Student: Which surface of the target does this antibody Fv cover? The target is a DUF6888 domain-containing protein from Nostocaceae.

Target sequence: MMYFIPVHTALVFMYPHPNIPTQEQALKFFLVCVDLSNLLLTIELVRLDARTNQIYILASKDIEILIYPNGYVRIL

Starting design: VH: QVQLVQSGAEVKKPGSSVKVSCKASGGSFSNDEIHWVRQAPGQGLEWMGIIDLEFGIAYYNQRFKGRVTITADESTSTAYMELSSLRSEDTAVYYCARENPGDDELNGLDVWGQGTLVTVSS VL: DIVMTQTPLSLSVTPGQPASISCRSSQSFLGPSGIRQVHWYLQKPGQSPQLLIYEVSNRFSGVPDRFSGSGSGTDFTLKISRVEAEDVGVYYCMQDFQHPPTFGQGTKLEIK

A model of the two together, with the target as the first chain:
């Protein structure tokens, strides 16, 4: 985020904060959850993949949803 | 500017396999996804599958399950699509196309390869 | 699979006149969240497809402002306010929200 001091900034990036969703992902995750709830579908698992920074949702045992860092959604 | 260059046309016999390459150049490719889309002569577009170039995670159109394998070589920025057990109805132009759904704002297939004609004939 | 149905399948237009192409999905995407992952492509004769409109209504870089997209729910429209000779080709809508992504059958646009 702020990196006016490059050397110390490099050390900060060696020990990052835990992965968190982007603002676009968090908003889209909420909207997807509202839609799933309105369809009476259960959410079985939610995971933020540290490698890809994608949100994975398993709903109603067989519906797999990806939310990309820019908020793009795909049902697999 | 990003470009996708595909391998050349192929003539194949039924029952054989074909492997088409798609090399990306001219930019950064982290978060890039490569889609494969085919077009039979005089027909529309049919989506086959997708792979991300960085991690090699692939998803397939179920109608091709078991016949299509999509792979990537991150070091060369190249994706490959292999279609096995070829039939005459697999005669088509095979396209690769890029999408970048990461932090970049652009969604949709914004760069397409030139296409690779695969002809399957006995 | 979501079926994308285009109408008309063929369109002959006098230069300078408007054109409109409709695309309808066989089911709506998730509820009022407005997930809008419908794109439009043009395939000019002898060429690869090219992106025109992404996410229903956003013009891709370099696309003239005579092209516009709109729609919601199951109904989507591509409009050309004044058709020019360079607009000849086959237009495809595509959804990529639910796998497998699917294309409409295409609309061939010709100059009359």
């Amino acid at each position: 985020m702020m990196y006016f001091i490059p050397v110390h900034t490099a050390l900060v990036f060696m020990y990052p904060h835990p992965n968190i969703p982007t603002q676009e992902q968090a908003l889209k995750f909420f909207l997807v959850c509202v839609d799933l709830s309105n369809l009476l579908l259960t959410i079985e698992l939610v995971r933020l993949d540290a490698r890809t920074n994608q949100i994975y949702i398993l709903a109603s045992k067989d519906i797999e949803i990806l939310i990309y860092p820019n908020g793009y959604v795909r049902i697999l | 500017q990003v470009q996708l260059v595909q391998s050349g046309a192929e003539v194949k016999k039924p029952g054989s396999s074909v492997k088409v390459s798609c090399k990306a150049s001219g930019g950064s490719f982290s978060n890039d996804e490569i889609h494969w889309v085919r077009q039979a002569p005089g027909q529309g577009l049919e989506w086959m599958g997708i792979i991300d170039l960085e991690f090699g995670i692939a998803y397939y159109n179920q109608r091709f399950k078991g016949r299509v394998t999509i792979t990537a070589d991150e070091s060369t920025s190249t994706a490959y699509m292999e279609l096995s057990s070829l039939r005459s109805e697999d005669t088509a132009v095979y396209y690769c196309a890029r999408e970048n759904p990461g932090d970049d704002e652009l969604n949709g297939l914004d760069v397409w390869g030139q296409g690779t004609l695969v002809t399957v004939s006995s | 699979d979501i079926v994308m149905t285009q109408t008309p399948l063929s369109l002959s237009v006098t230069p300078g006149q408007p054109a409109s192409i409709s695309c309808r999905s066989s089911q709506s995407f998730l509820g009022p969240s407005g997930i809008r992952q419908v794109h439009w492509y043009l395939q000019k004769p002898g060429q690869s497809p090219q992106l025109l409109i992404y996410e229903v209504s956003n013009r891709f870089s370099g696309v003239p402002d005579r092209f516009s997209g709109s729609g919601s729910g199951t109904d989507f429209t591509l409009k050309i306010s004044r058709v020019e000779a360079e607009d000849v080709g086959v237009y495809y809508c595509m959804q990529d929200f639910q796998h497998p992504p699917t294309f409409g059958q295409g609309t061939k646009l010709e100059i009359k």

Tutor: Mainly the C-terminal stretch from Y68 to L76, plus a helix around D35. Numbering runs sequentially along each chain, not by an antibody scheme. Every structure and binding effect here comes from computation, not experiment.

Student: I need something at least as good as the start. Does light-chain L30→V/G31→N/D96→G/F97→Y clear that bar? The first two originals sit by target D35, the third hydrogen-bonds to Y72, and the fourth lies against V73 and I75.

Tutor: No, it is predicted to fall far short. No reliable pose emerges, so contacts cannot explain why.

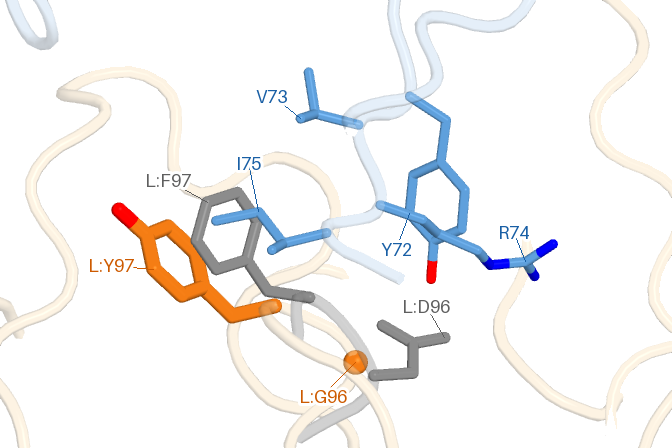
Light-chain F97→Y/D96→G overlaid on the earlier pose, with old side chains gray, new ones orange and target Y72 to I75 blue. Each close-up shows one of several predicted models, with close polar atoms joined by dashes; the discussion ignores those that don't recur across predictions.

Student: In heavy-chain E99→D/N107→P with light-chain P32→I/D96→T, the proline grazes target D35, the other originals contact Y72, and the glutamate also pairs with R74. True or false: binding stays about equal?

Tutor: False; predicted binding is worse, with no dependable pose. The shorter acid may struggle to reach target R74.

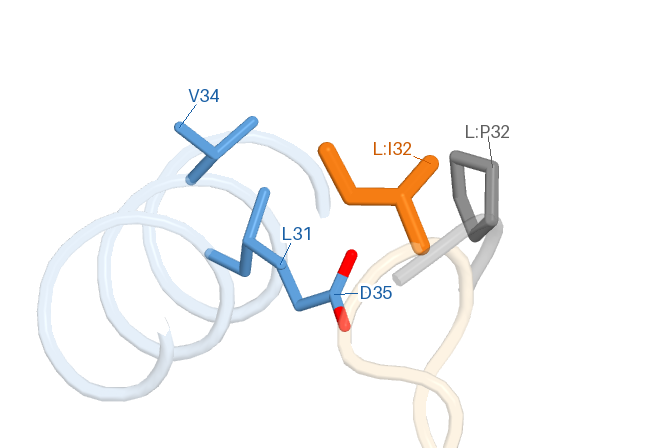
Light-chain P32→I near target L31, V34 and D35.

Student: Would you keep heavy-chain L106→V with light-chain P32→Y/H99→L? The old leucine has no steady contact, the proline grazes target D35, and the histidine meets L76 and the I75 backbone.

Tutor: Keep it; modelled binding improves. Light-chain Y32 rests on target V34 and bonds to D35 through its backbone, while light-chain L99 adds packing against target R74. Extra buried surface probably helps, though no mutation is isolated.

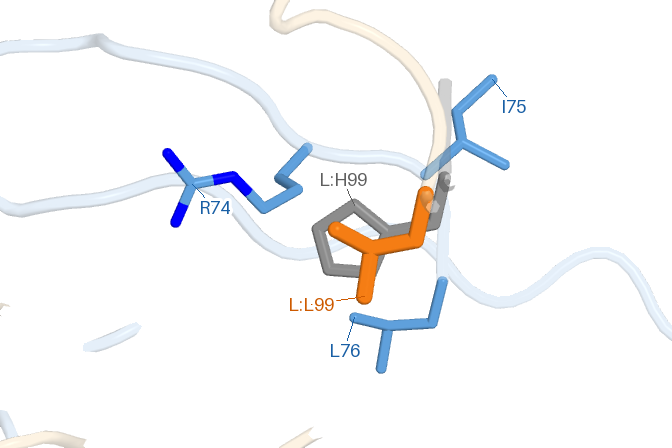
Light-chain H99→L beside target R74, I75 and L76.

Student: Is heavy-chain E33→V with light-chain Q98→Y an upgrade on that new best? The glutamate bonds to target Y68 and R74; the glutamine touches I75.

Tutor: No, a steep predicted downgrade, without a trustworthy pose. Valine cannot form the salt bridge, which may matter.

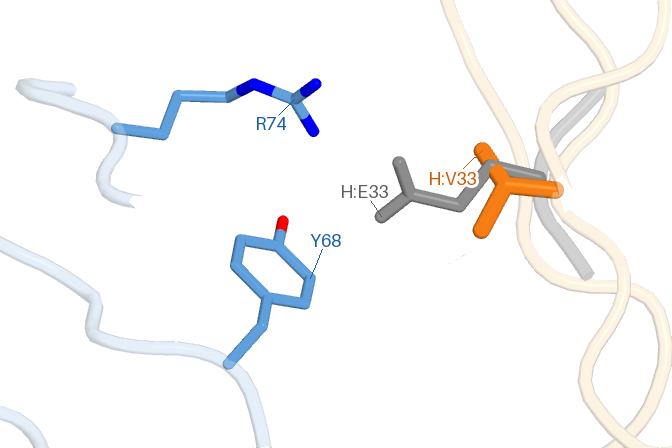
Heavy-chain E33→V overlaid near target Y68 and R74.

Student: Does heavy-chain F55→H/D104→S/N107→I with light-chain Q98→W help or hinder? The phenylalanine touches target R51 and T52, the next two bond to N70, and the glutamine touches I75.

Tutor: A major hindrance, as computed. The new residues still pack similarly, but both bonds to target N70 vanish, as do light-chain bonds to target Y72 and R74. Those polar losses are the likely cost.

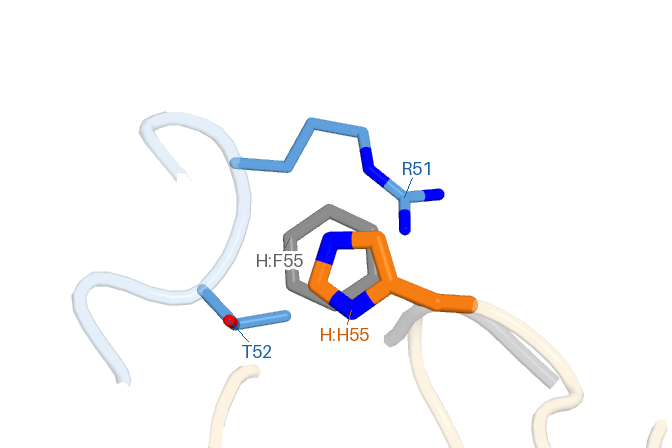
Heavy-chain F55→H beside target R51 and T52.

Student: Does light-chain Y32→E/Q37→L at least match the best design so far? The tyrosine contacts target V34 and D35; the glutamine bonds to the V73 backbone.

Tutor: No, predicted binding falls far below it. The pose is unresolved, but glutamate could repel target D35, and leucine's side chain cannot hydrogen-bond.

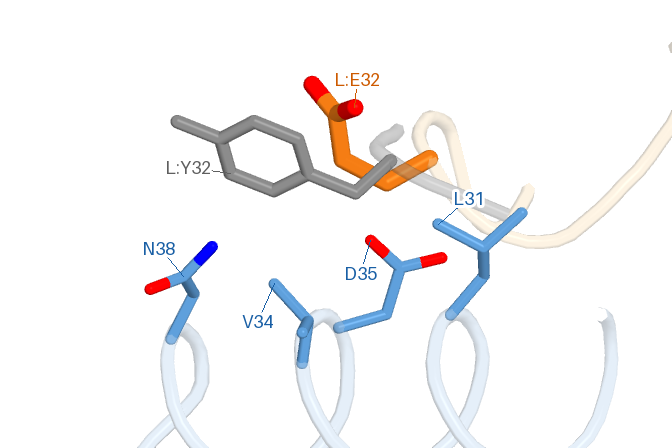
Light-chain Y32→E near target L31, V34 and D35.

Student: Heavy-chain E33→Q with light-chain S33→R/E55→D changes residues that respectively pair with target R74, bond to D35 and brush Y72. I claim binding is unchanged. True?

Tutor: False; it is computed to be much weaker, with no settled pose. Lost charge beside target R74 or crowding at the helix could be responsible.

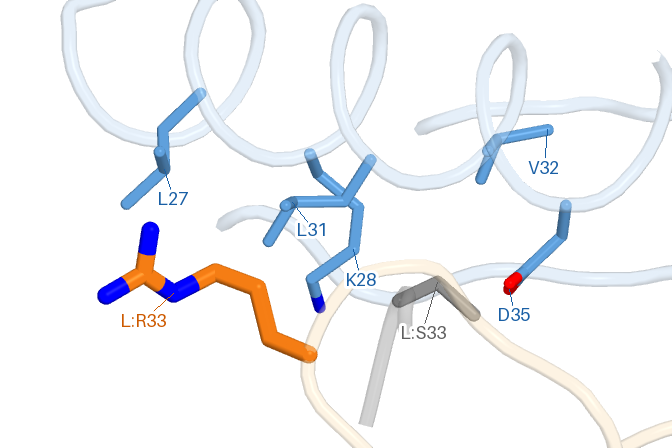
Light-chain S33→R overlaid near target L31, V32 and D35.

Student: Keep or drop light-chain L30→F/D96→G? The leucine touches target D35; the aspartate bonds to Y72 and R74.

Tutor: Keep it and build on it; predicted binding improves. Phenylalanine reaches target V32 and I65 as well as D35, and glycine's backbone bonds to Y72. Filling the space between helix and strand plausibly outweighs the lost salt bridge.

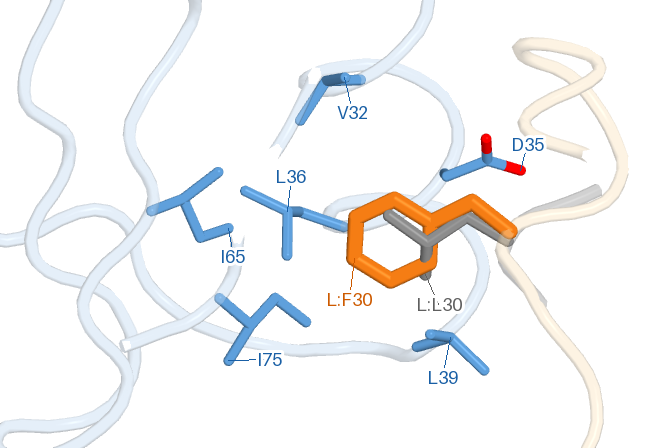
Light-chain L30→F among target V32, D35 and I65.

Student: Is heavy-chain E33→D/F55→Y/P101→I an upgrade? The glutamate holds target Y68 and R74, the phenylalanine meets R51 and T52, and the proline contacts Y68, N70 and Y72.

Tutor: No, a large modelled downgrade, lacking a credible pose. Aspartate may be too short to hold both partners.

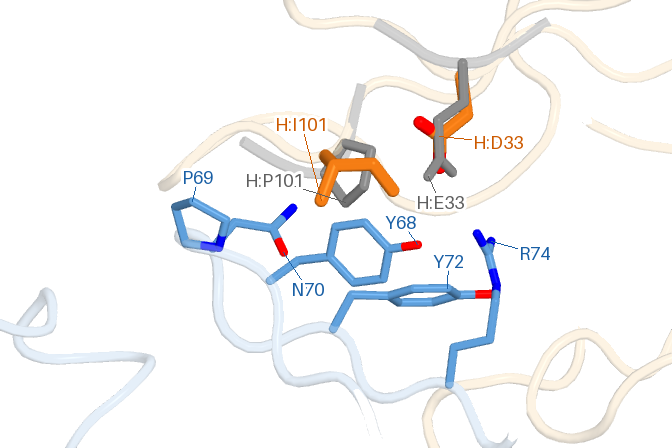
Heavy-chain P101→I/E33→D overlaid near target Y68, Y72 and R74.

Student: Your verdict on heavy-chain N31→S/Y59→D with light-chain L99→A? The asparagine contacts target T52, Q54 and P69; the other two lean on L76.

Tutor: A severe predicted hindrance. No pose is convincing, but stripping hydrophobic cover from target L76 may hurt.

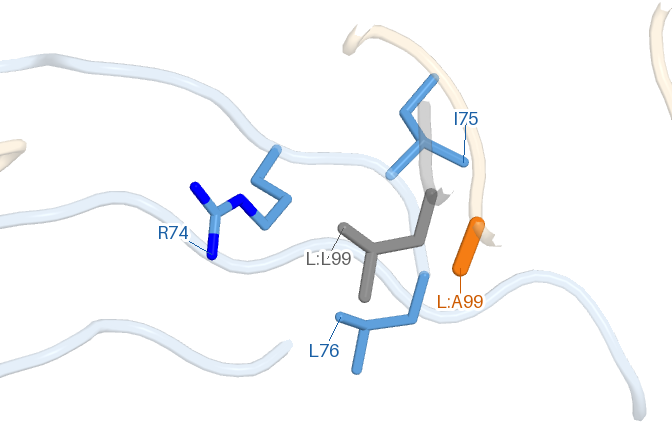
Light-chain L99→A beside target R74, I75 and L76.

Student: Does heavy-chain F55→Y/P101→I/D103→S with light-chain Q37→Y meet the bar? The phenylalanine touches target R51 and T52, the proline Y68 and Y72, the aspartate nothing steadily, and the glutamine Y72 and V73.

Tutor: Yes, it is predicted to surpass it, becoming the best design so far. Those contacts persist, heavy-chain S103 gains a backbone bond to target N70, and light-chain G31 and S33 add bonds to the helix, though heavy-chain N31 disengages. The added bonds may explain the gain. Two of these mutations accompanied heavy-chain E33→D earlier, which casts suspicion on that shortened acid.

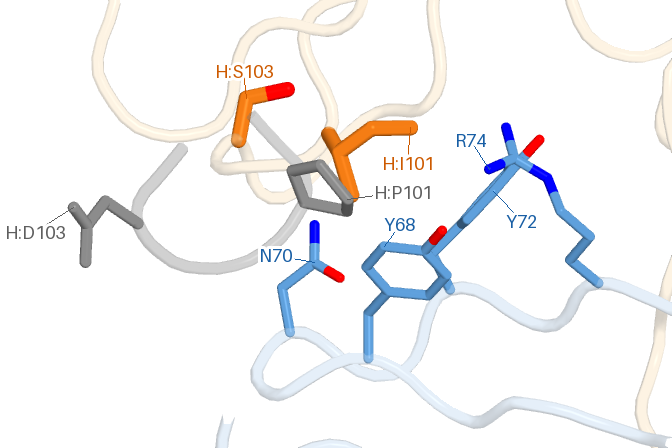
Heavy-chain P101→I/D103→S near target Y68, N70 and Y72.

Student: True or false: heavy-chain D52→I/G102→F binds about as well? The aspartate has no steady partner, and the glycine skims target N70.

Tutor: False; expected binding is far worse. With no reliable pose, the cause stays open.

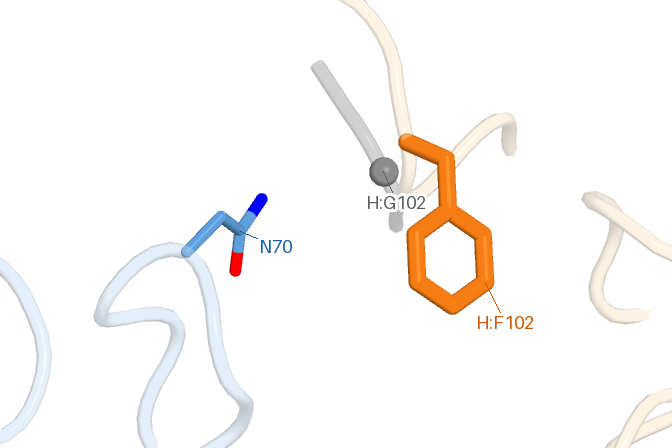
Heavy-chain G102→F overlaid near target N70.

Student: Would you keep heavy-chain G102→F with light-chain G31→P? The first glycine skims target N70; the second bonds to D35 through its backbone.

Tutor: Drop it; modelled binding suffers. Phenylalanine reaches target P69, but the glycine's bond to D35 disappears, perhaps because proline has no backbone NH.

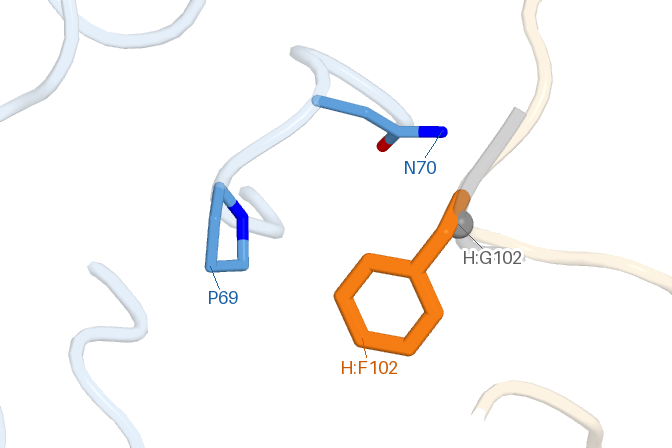
Heavy-chain G102→F beside target P69 and N70.

Student: Is heavy-chain Y59→L/I101→D with light-chain Y37→M/Q98→W a step up? Between them, the originals cover target Y68, Y72, V73, I75 and L76.

Tutor: No, a long predicted step down, with no clear pose. Placing a charge against the target's tyrosines may contribute.

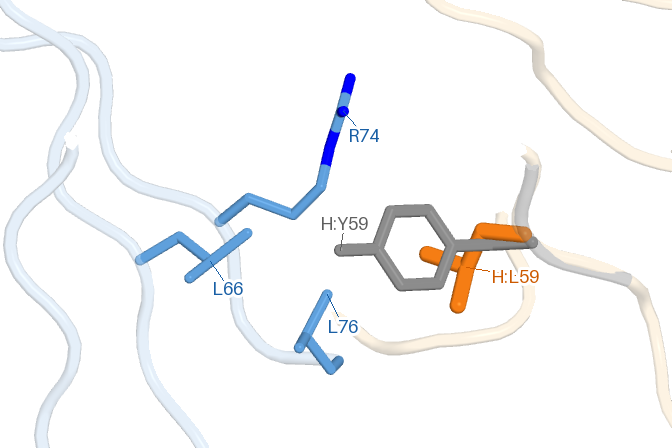
Heavy-chain Y59→L overlaid near target L66, R74 and L76.

Student: Is heavy-chain A58→P/G102→F a help, a hindrance or neither? The alanine makes no lasting contact; the glycine grazes target N70.

Tutor: A large computed hindrance. Phenylalanine meets target P69 and proline makes no steady contact, while light-chain F30 and S33 each lose a helix contact. Proline might distort its own loop, but the contacts hardly explain so large a drop.

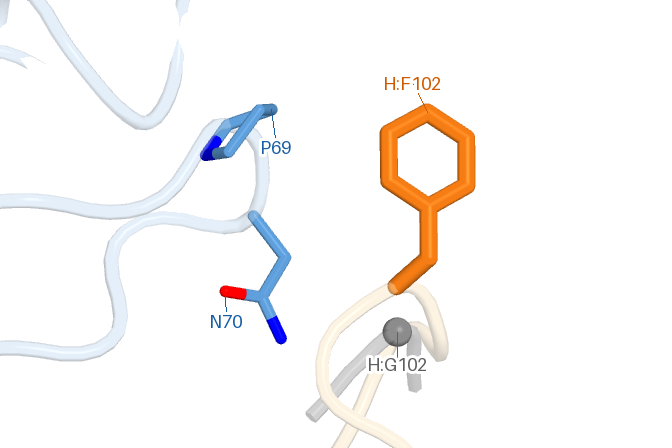
Heavy-chain G102→F near target P69 and N70.

Student: Does heavy-chain G102→F with light-chain G31→P/R36→S hold level? The glycines meet target N70 and D35; the arginine has no steady partner.

Tutor: No, it falls short in the prediction. Again phenylalanine touches target P69 and proline forfeits the D35 bond. The serine stays unengaged and seems to rescue little.

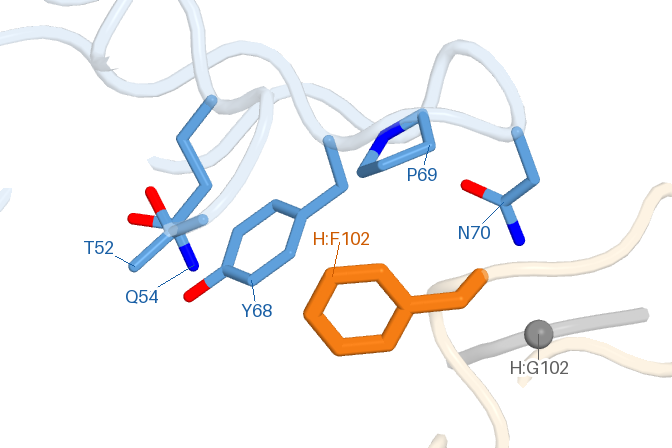
Heavy-chain G102→F near target Y68, P69 and N70.

Student: Heavy-chain S103→H with light-chain Y32→I/Y37→S replaces contacts with target N70, the helix, and Y72 and V73, respectively. About equal binding: true or false?

Tutor: False; it is predicted to be far weaker. Histidine only brushes target N70, isoleucine only brushes D35, and serine holds nothing steadily. Losing both rings probably removes too much packing.

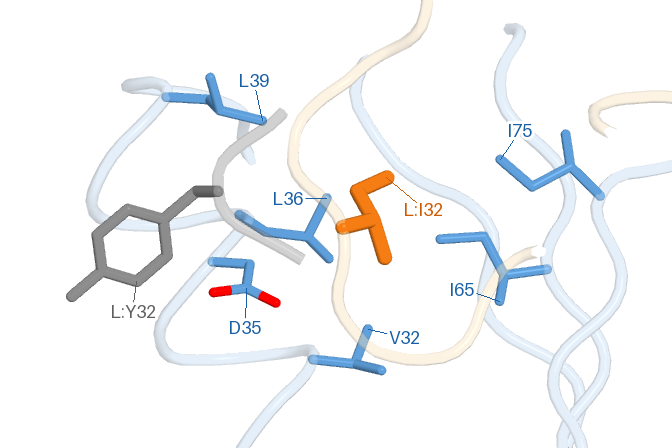
Light-chain Y32→I near target V32, D35 and L36, with the old binder overlaid on the new pose.

Student: Keep or drop heavy-chain E33→D/E99→D with light-chain F30→V/F97→Y? Both glutamates pair with target R74, and both phenylalanines touch I75.

Tutor: Drop it; computed binding suffers greatly, and the pose is uncertain. Shorter acids and a small valine may leave their partners out of reach.

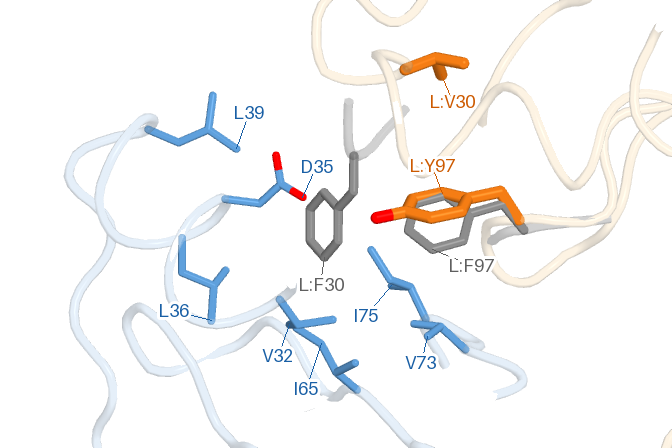
Light-chain F97→Y/F30→V overlaid near target V32, V73 and I75.

Student: Which design is best overall?

Tutor: The one carrying heavy-chain F55→Y/P101→I/D103→S/L106→V and light-chain L30→F/P32→Y/Q37→Y/D96→G/H99→L. It is predicted to bind far better than the start, with moderate confidence in its interface.

Final design: VH: QVQLVQSGAEVKKPGSSVKVSCKASGGSFSNDEIHWVRQAPGQGLEWMGIIDLEYGIAYYNQRFKGRVTITADESTSTAYMELSSLRSEDTAVYYCARENIGSDEVNGLDVWGQGTLVTVSS VL: DIVMTQTPLSLSVTPGQPASISCRSSQSFFGYSGIRYVHWYLQKPGQSPQLLIYEVSNRFSGVPDRFSGSGSGTDFTLKISRVEAEDVGVYYCMQGFQLPPTFGQGTKLEIK

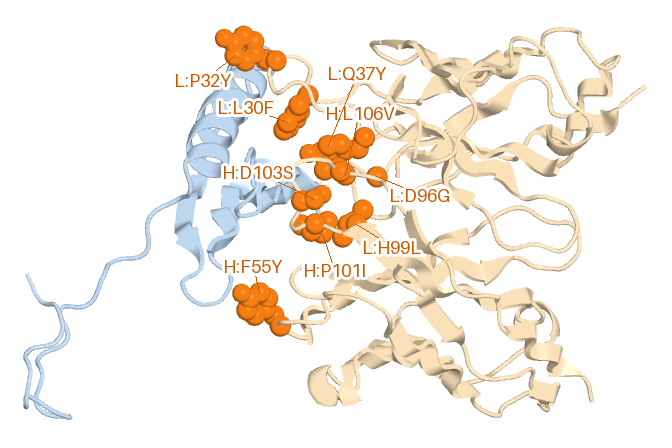
The final complex, with the target pale blue, the binder pale orange and mutated side chains as orange spheres.

Student: So what does this target want from a binder?

Tutor: The predictions favor a polar core surrounded by hydrophobic packing. Heavy-chain E33 and E99 supply long acids that pair with target R74 and hydrogen-bond to Y68 and Y72, while nonpolar heavy-chain I101 covers those two rings.

Along the target's last strand, they favor bulky light-chain Y37, F97 and L99, which combine packing with bonds to its backbone, and heavy-chain Y59 over target L76. At the helix, they favor aromatic light-chain F30 and Y32 beside small, hydrogen-bonding light-chain G31 and S33.

They disfavor shortening or neutralizing the glutamates, shrinking the aromatics, putting acids at packing positions, proline at light-chain 31 and phenylalanine at heavy-chain 102. Because every variant combines mutations, each single-position preference remains an inference.